# Fitting a nanobody to a helix of a bacterial AMMECR1 domain protein

A glutamate stands in the middle of this binding site, a negative charge on a helix otherwise rich in alanine, leucine and isoleucine. The helix belongs to a bacterial AMMECR1 domain-containing protein, and the binder was a 115-residue nanobody. All structures and outcomes here came from a computational model and remain unverified by experiment.

Target sequence: MRPLSRLIPFILFFSTGLQVYAGENGLARFREIRANPILKAELISIVEAALLRAFGEAAELPQPKAPELRAPLGVFVTAKKNGEVRGCVGTLHPLQVGLPWEIAANLKRALFLDPRHRPVRREEIAGMEFYLTTAADPKLVDRIESISPARDAILLKAGNKEAVVLPGEAKTLRYLLAFAKVKAGIKKGDHYRVYRLSSETIKVK

Starting nanobody: QVQLQESGGGLVQAGGSLRLSCAASGSISSFLSVTWYRQAPGKQREWVATMFIFGTKVYASSVEGRFTLSRDNAKNTVYLQMNSLKPEDTAVYYCNLNRRSREYWGQGTQVTVSS

A model of the two together, with the target as the first chain:
Amino acid sequence: MRPLSRLIPFILFFSTGLQVYAGENGLARFREIRANPILKAELISIVEAALLRAFGEAAELPQPKAPELRAPLGVFVTAKKNGEVRGCVGTLHPLQVGLPWEIAANLKRALFLDPRHRPVRREEIAGMEFYLTTAADPKLVDRIESISPARDAILLKAGNKEAVVLPGEAKTLRYLLAFAKVKAGIKKGDHYRVYRLSSETIKVK
Amino acid sequence: QVQLQESGGGLVQAGGSLRLSCAASGSISSFLSVTWYRQAPGKQREWVATMFIFGTKVYASSVEGRFTLSRDNAKNTVYLQMNSLKPEDTAVYYCNLNRRSREYWGQGTQVTVSS
């Protein structure tokens, strides 16, 4: 794969290096990481370092050699406090050169730039939980009433505008759709489609 | 320069318990992680457990459910509580601290589990 910086959006489906798997193989990668305590410990190391960096503290972001932890991958970061979503931001298609940088970027956005929530304070981190989710394999939804906001990962797409809502991020279908349209920049009158995604989640704090 | 002192090793019967300590000469609140390793004679060093700066803990499959990490920030000490010990747990246990890509190692403490 031969990316130029201007072509990164168009290369999101091609990924750097030997990775025919970017985006498409994220589900299997997450299952493998979750099942392997050494890989999971390395993933947690990335998240813990990214947390320090988000608050301006000195830490190097780990760059593991394992391809499952290094290759580019779109990822969602969910922060929870007292069982409730405190922030949830992510990417369906990778925007960074590798998974560690994708995690760090989306973690920072989940902490500070989710418009539904005020910025997270450093003192809250010890009592919070963190989850990473990757999603893929969109299947068109014919009947929108069949969506379960609690169980389904949902993609709204209108041309190049898109947004993902993870399971449990919205409590009702009406709010799910309204939130996804705002998040994607989908305007009244825009034709859009709704897809159900497969997803895999790892608890990392 | 940070110095580490492991303690709490010894001889114990199978099924018994020990608590290992890793005391640092400086604040442990500045380290990304604290990791325990062990090495039996003639074997490669084996990862046992890691505690991260924000309190996340990960254990090797062979010790999960039997070993528990904890910390005391005031004493700059991390503990490894080892319960239901087996002869296979016999090893020298090493503490490792990771700070900004630098690793610090203790001298090790011997744990011997008799049948």

Numbering is sequential along each chain and follows no antibody scheme. At the start, the nanobody's CDR2 lay along the helix, with the T56 side chain and F54 backbone hydrogen-bonded to that glutamate, target E48. Framework W47 rested on target P37 and I38, while CDR3 reached a neighboring loop. Each mutant was made from, and compared with, the best design so far, called the reference.

## 1. I53->V

Binder I53, in CDR2, packed against target L52. Predicted binding was improved by shortening it to valine. V53 kept the same partner, so the contacts did not explain the gain, though the smaller branched side chain may have fitted more comfortably. This mutant became the reference.

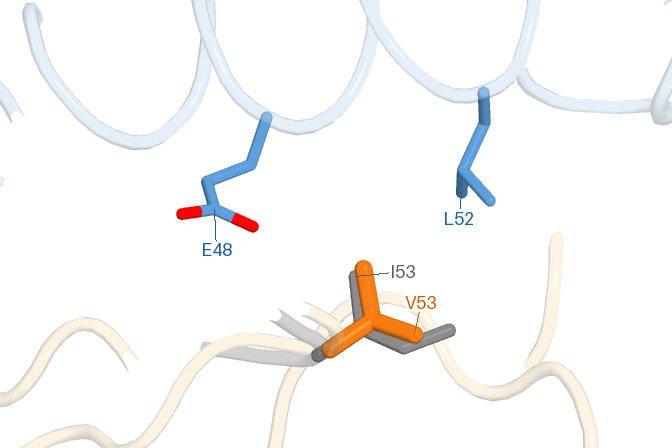
I53->V near target E48 and L52, with the old side chain in gray, the new one in orange and target residues in blue. Throughout, dashed lines are the polar contacts of just the one model drawn; the description keeps to bonds found in a majority of the models.

## 2. V58->F

Binder V58, further along CDR2, sat against target A41. Phenylalanine here was strongly disfavored by the calculation. The model found no reliable way to dock the mutant. Alanine lets a partner approach a helix closely, and a large ring probably needed more room than was available.

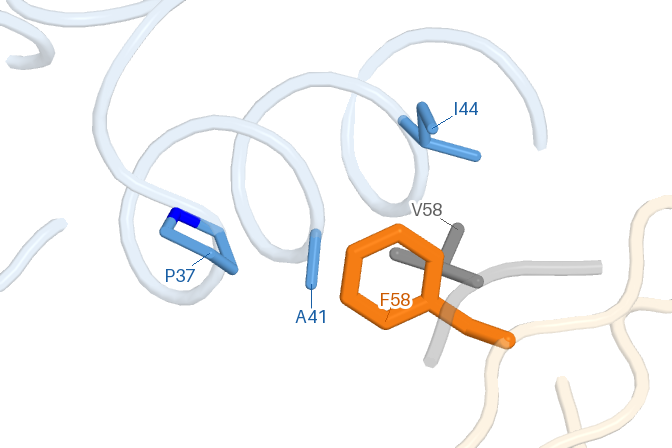
V58->F with target P37, A41 and I44.

## 3. F52->I

The ring of binder F52, in CDR2, covered target I44, S45 and E48. The substitution brought a large predicted loss, and the nanobody's placement became uncertain. Isoleucine is also hydrophobic, but its branched shape presumably could not replace a flat ring spanning a turn of helix.

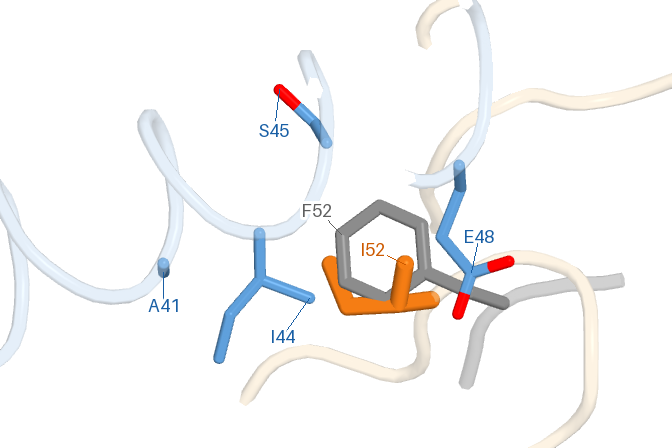
F52->I with target A41, I44, S45 and E48.

## 4. R100->G

In CDR3, binder R100 formed a salt bridge with target E57 and leaned on A58. Removing its side chain was expected to hurt. G100 only grazed target E60, and losing the charge pairing with this acidic loop was the likely cost.

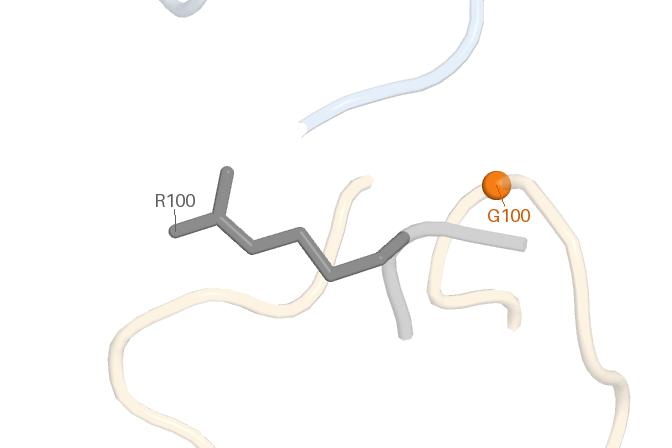
R100->G, with the old binder laid onto the new pose and no target residue near enough to draw.

## 5. V58->Y

Tyrosine replaced the binder valine that touched target A41. Predicted binding was reduced. Y58 reached target P37, K40, A41 and I44, but binder W47 lost its contact with P37. As with phenylalanine, bulk seemed to be the problem: the ring touched more of the helix while apparently disturbing the fit next door.

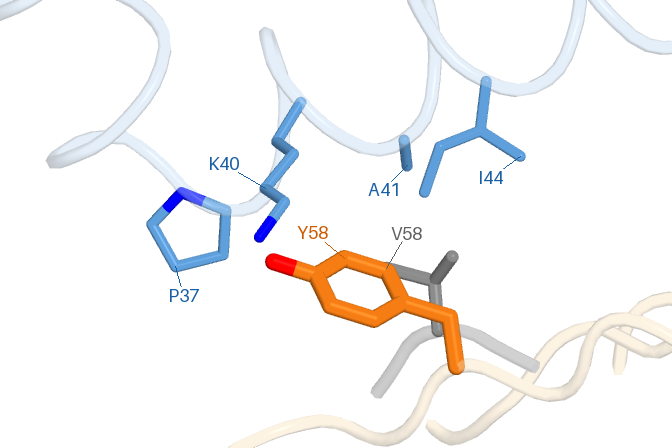
V58->Y with target P37, K40, A41 and I44.

## 6. F52->L

Leucine took the place of binder F52 over target I44, S45 and E48. It was expected to reduce affinity sharply. No dependable complex emerged, which suggested that moving the branch point, relative to isoleucine, still could not reproduce the ring's shape.

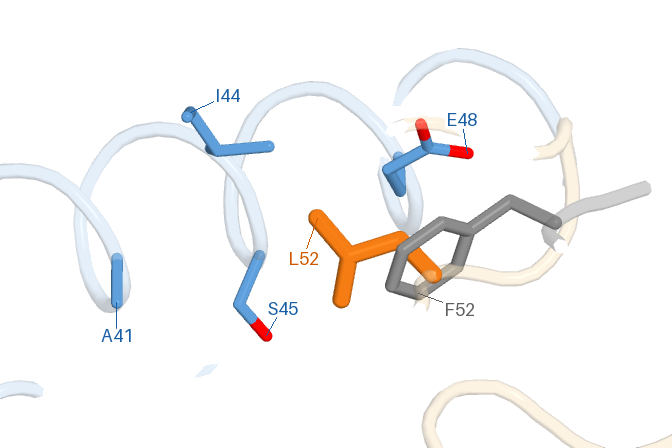
F52->L with target A41, I44, S45 and E48.

## 7. S101->G

Binder S101, in CDR3, had hydrogen-bonded to target E60 in the starting design and simply rested against it in the reference. The calculation favored glycine. G101 hardly touched E60, so the benefit was probably indirect. Glycine's flexible backbone may have let CDR3 settle, since neighboring R100 now engaged more of the target loop. S101->G was carried forward with I53->V.

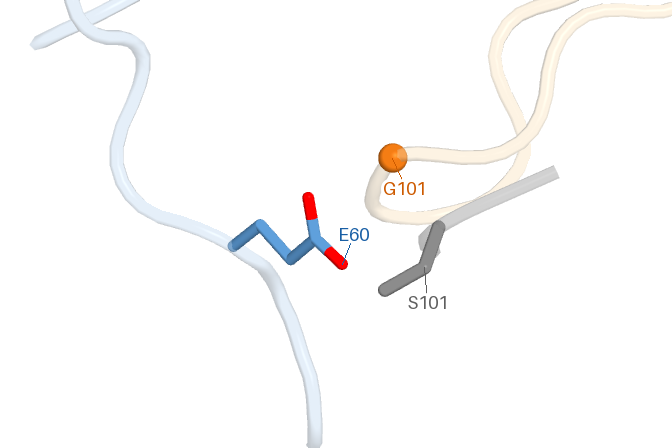
S101->G with target E60.

## 8. R100->Y

Binder R100 now paired with target E57, packed on A58 and A59, and hydrogen-bonded to the backbones of A58 and E60. It also lay near the like charge of target R122. Tyrosine gave a predicted loss. Y100 retained the packing on both alanines but none of the polar bonds, which were apparently worth more than relief from any repulsion by R122.

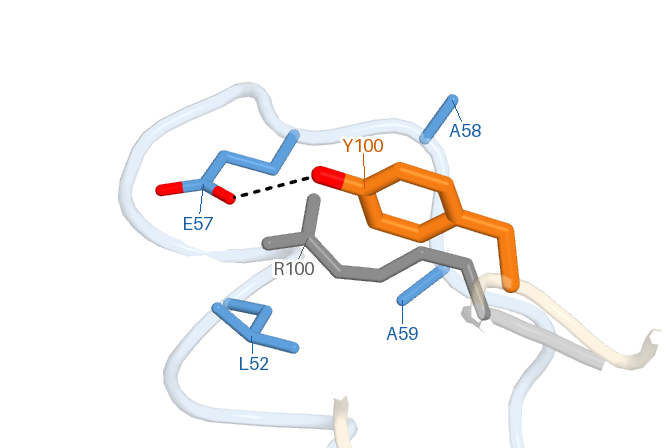
R100->Y with target L52, E57, A58 and A59.

## 9. F54->E

Binder F54, in CDR2, nestled among target E48, L51, L52, R122, I125 and K205, with its backbone hydrogen-bonded to E48. Predicted binding fell steeply with glutamate, and the model could not place the mutant with confidence. Although R122 and K205 are positive, the substitution probably traded extensive hydrophobic packing for a partly buried charge beside acidic E48.

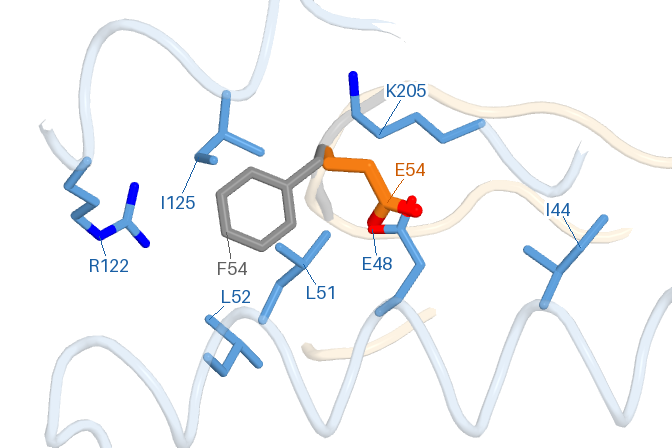
F54->E, laid onto the earlier design's pose, with target I44, E48, L51, L52, R122, I125 and K205.

## 10. Y59->N

Binder Y59, at the end of CDR2, only brushed target P37. With asparagine, predicted binding was essentially unchanged. N59 made the same marginal contact, as might be expected at the edge of an interface. The reference kept its tyrosine.

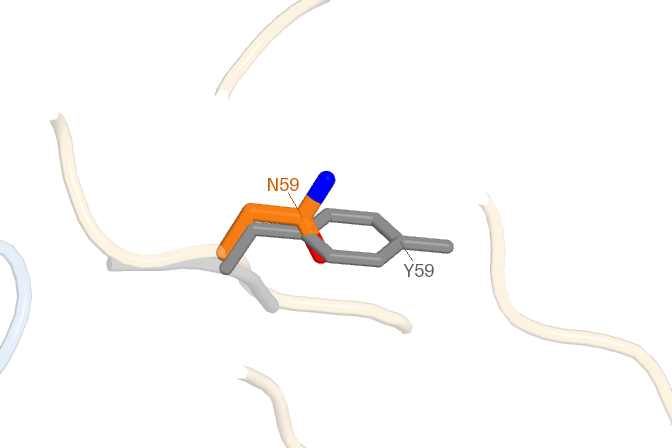
Y59->N, with no target residue near enough to draw.

## 11. F52->R

This mutant put arginine where binder F52 met target I44, S45 and E48. The result was a large predicted loss, with no trustworthy docking. Arginine could in principle pair with E48, but a flexible, charged chain was probably a poor substitute for a rigid nonpolar surface.

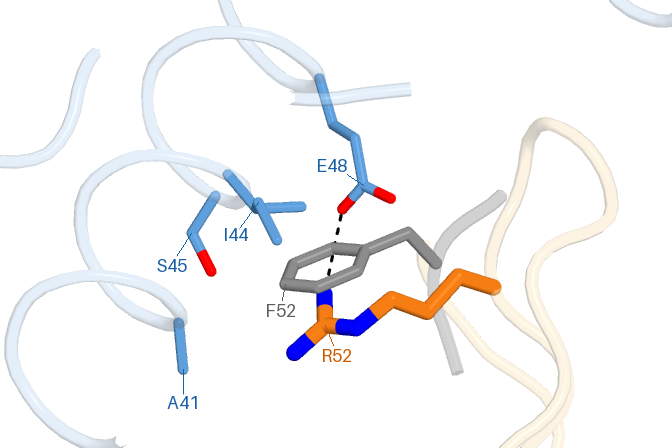
F52->R with target A41, I44, S45 and E48.

## 12. V58->P + Y59->N

Two adjacent binder residues changed together: V58, which packed on target A41, and Y59, which skimmed P37. The pair was expected to enhance affinity. P58 touched both A41 and I44, while N59 stayed peripheral. Because Y59->N alone had made little difference, proline was the likelier contributor, though it was never tested by itself. Its compact ring may have added packing without crowding the helix. Both substitutions entered the reference.

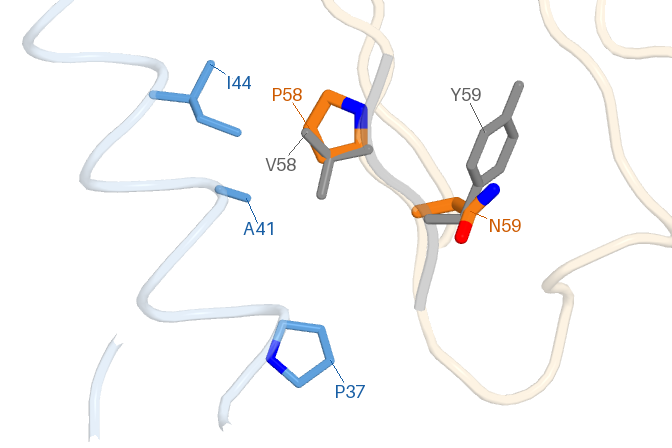
V58->P + Y59->N with target P37, A41 and I44.

## 13. F52->Y

Tyrosine added a hydroxyl to binder F52, the ring lying on target I44, S45 and E48. The calculation disfavored it heavily and produced no convincing bound arrangement. Aromatic character was therefore not sufficient. The hydroxyl may have lacked either space or a hydrogen-bonding partner.

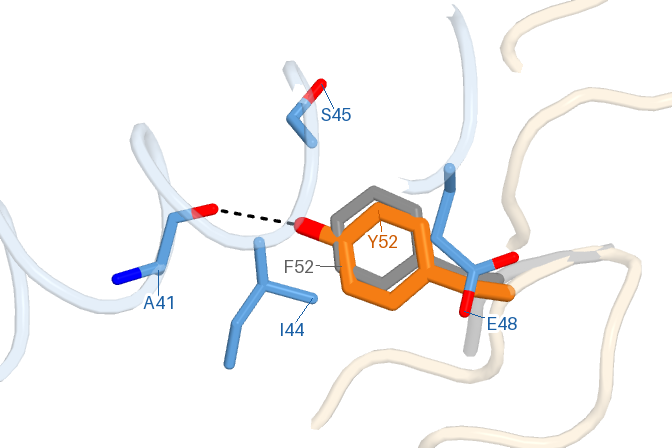
F52->Y with target A41, I44, S45 and E48.

## 14. F52->R

Arginine was tried again at binder F52, which still contacted target I44, S45 and E48, now with P58 and N59 present. Once more it was expected to hurt badly. The docking remained uncertain, so the nearby substitutions had seemingly made the spot no more hospitable to a charge.

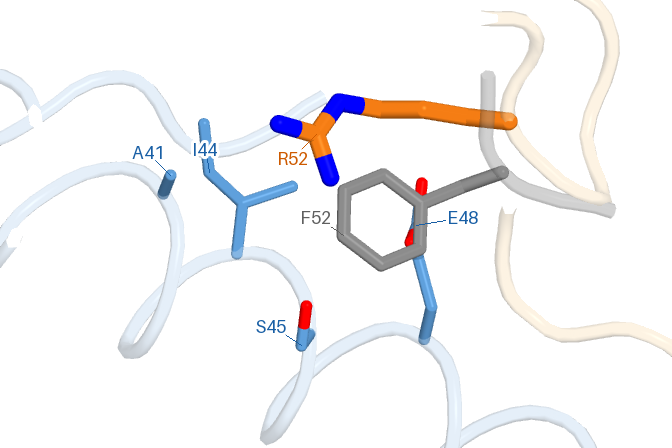
F52->R in the updated reference, with target A41, I44, S45 and E48.

## 15. F52->S

Small, polar serine replaced the binder ring covering target I44, S45 and E48. Predicted binding was greatly reduced, and the model settled on no credible complex. Serine probably left that stretch of helix uncovered.

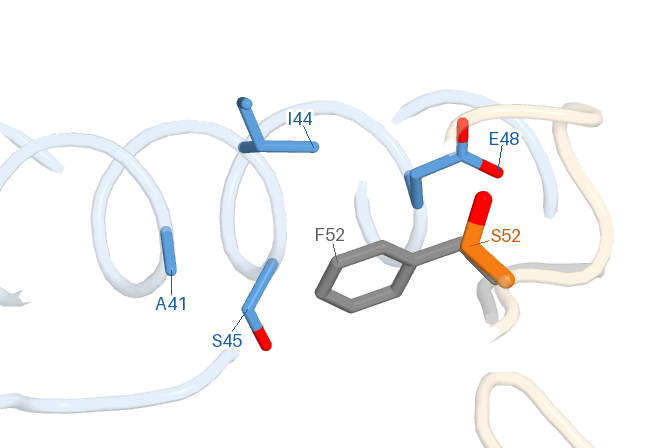
F52->S, laid onto the earlier design's pose, with target A41, I44, S45 and E48.

## 16. R100->L

In this reference, binder R100 packed on target L52, A58 and A59, bridged to E57 and hydrogen-bonded to the A58 backbone, still close to R122. Leucine was strongly disfavored by the calculation. L100 packed only on A59, with a backbone-to-backbone hydrogen bond to E60. Like glycine and tyrosine, it gave up the salt bridge, a plausible shared cause, although the contacts did not show why leucine cost more.

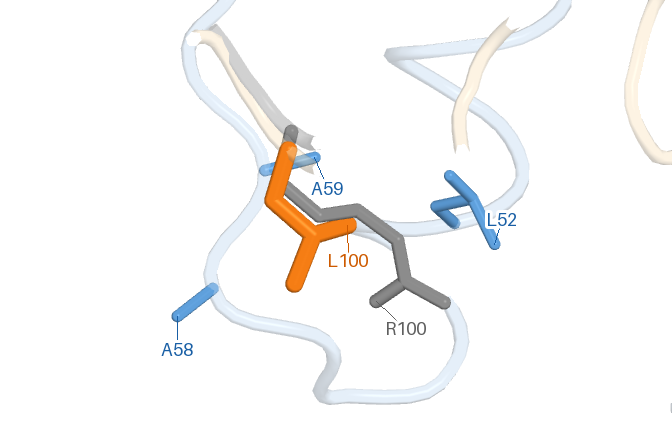
R100->L, with the old binder laid onto the new pose, alongside target L52, A58 and A59.

## 17. L32->V

Binder L32, in CDR1, packed against target E48 and A49. Valine was expected to reduce affinity substantially. V32 lost both contacts and touched target L52 instead, suggesting that leucine's extra length was needed to reach the middle of the site.

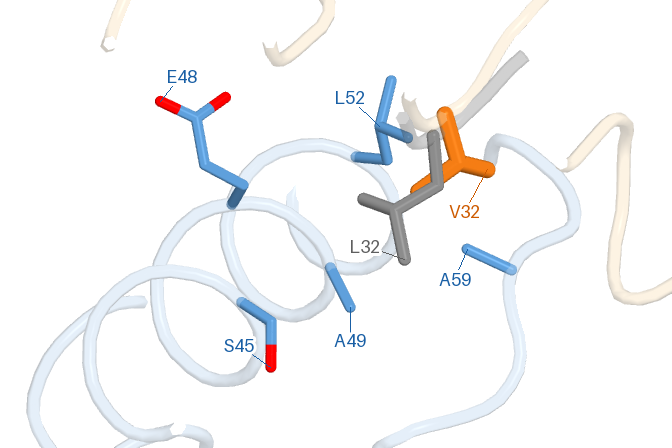
L32->V with target S45, E48, A49, L52 and A59.

## What this target wants from a binder

The best design was mutant 12, carrying I53->V + V58->P + Y59->N + S101->G. Its predicted binding was far better than that of the starting nanobody, and its interface was modelled with confidence.

Final nanobody: QVQLQESGGGLVQAGGSLRLSCAASGSISSFLSVTWYRQAPGKQREWVATMFVFGTKPNASSVEGRFTLSRDNAKNTVYLQMNSLKPEDTAVYYCNLNRRGREYWGQGTQVTVSS

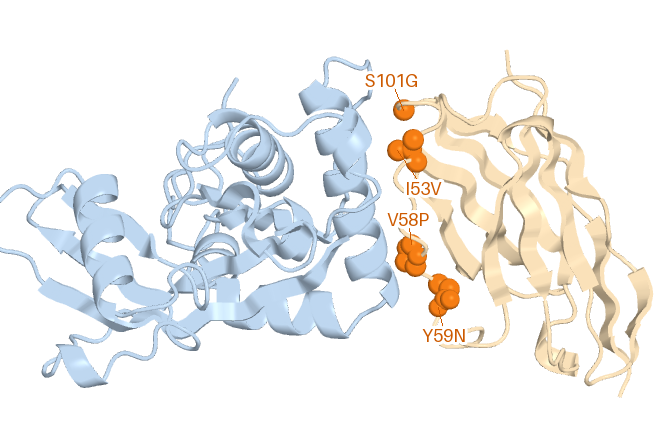
The final complex, with the target in pale blue, the binder in pale orange and side chains that differ from the start as orange spheres.

The predictions favored closely fitted nonpolar side chains around target E48. Binder position 52 needed phenylalanine, with every alternative tried giving a large predicted loss. F54 filled the patch lined by target L51, L52 and I125, and binder L32 reached E48 and A49. Binder T56 and W47 kept their roles at the interface, but neither was varied.

Elsewhere, the calculation preferred compact residues: valine at binder position 53, proline at 58 (tested alongside N59) and glycine at 101. Facing the acidic loop, it favored arginine at 100, paired with target E57. The changes it argued against were replacing F52, putting an acid at 54, shortening L32, crowding position 58 with an aromatic ring and giving up the charge of R100.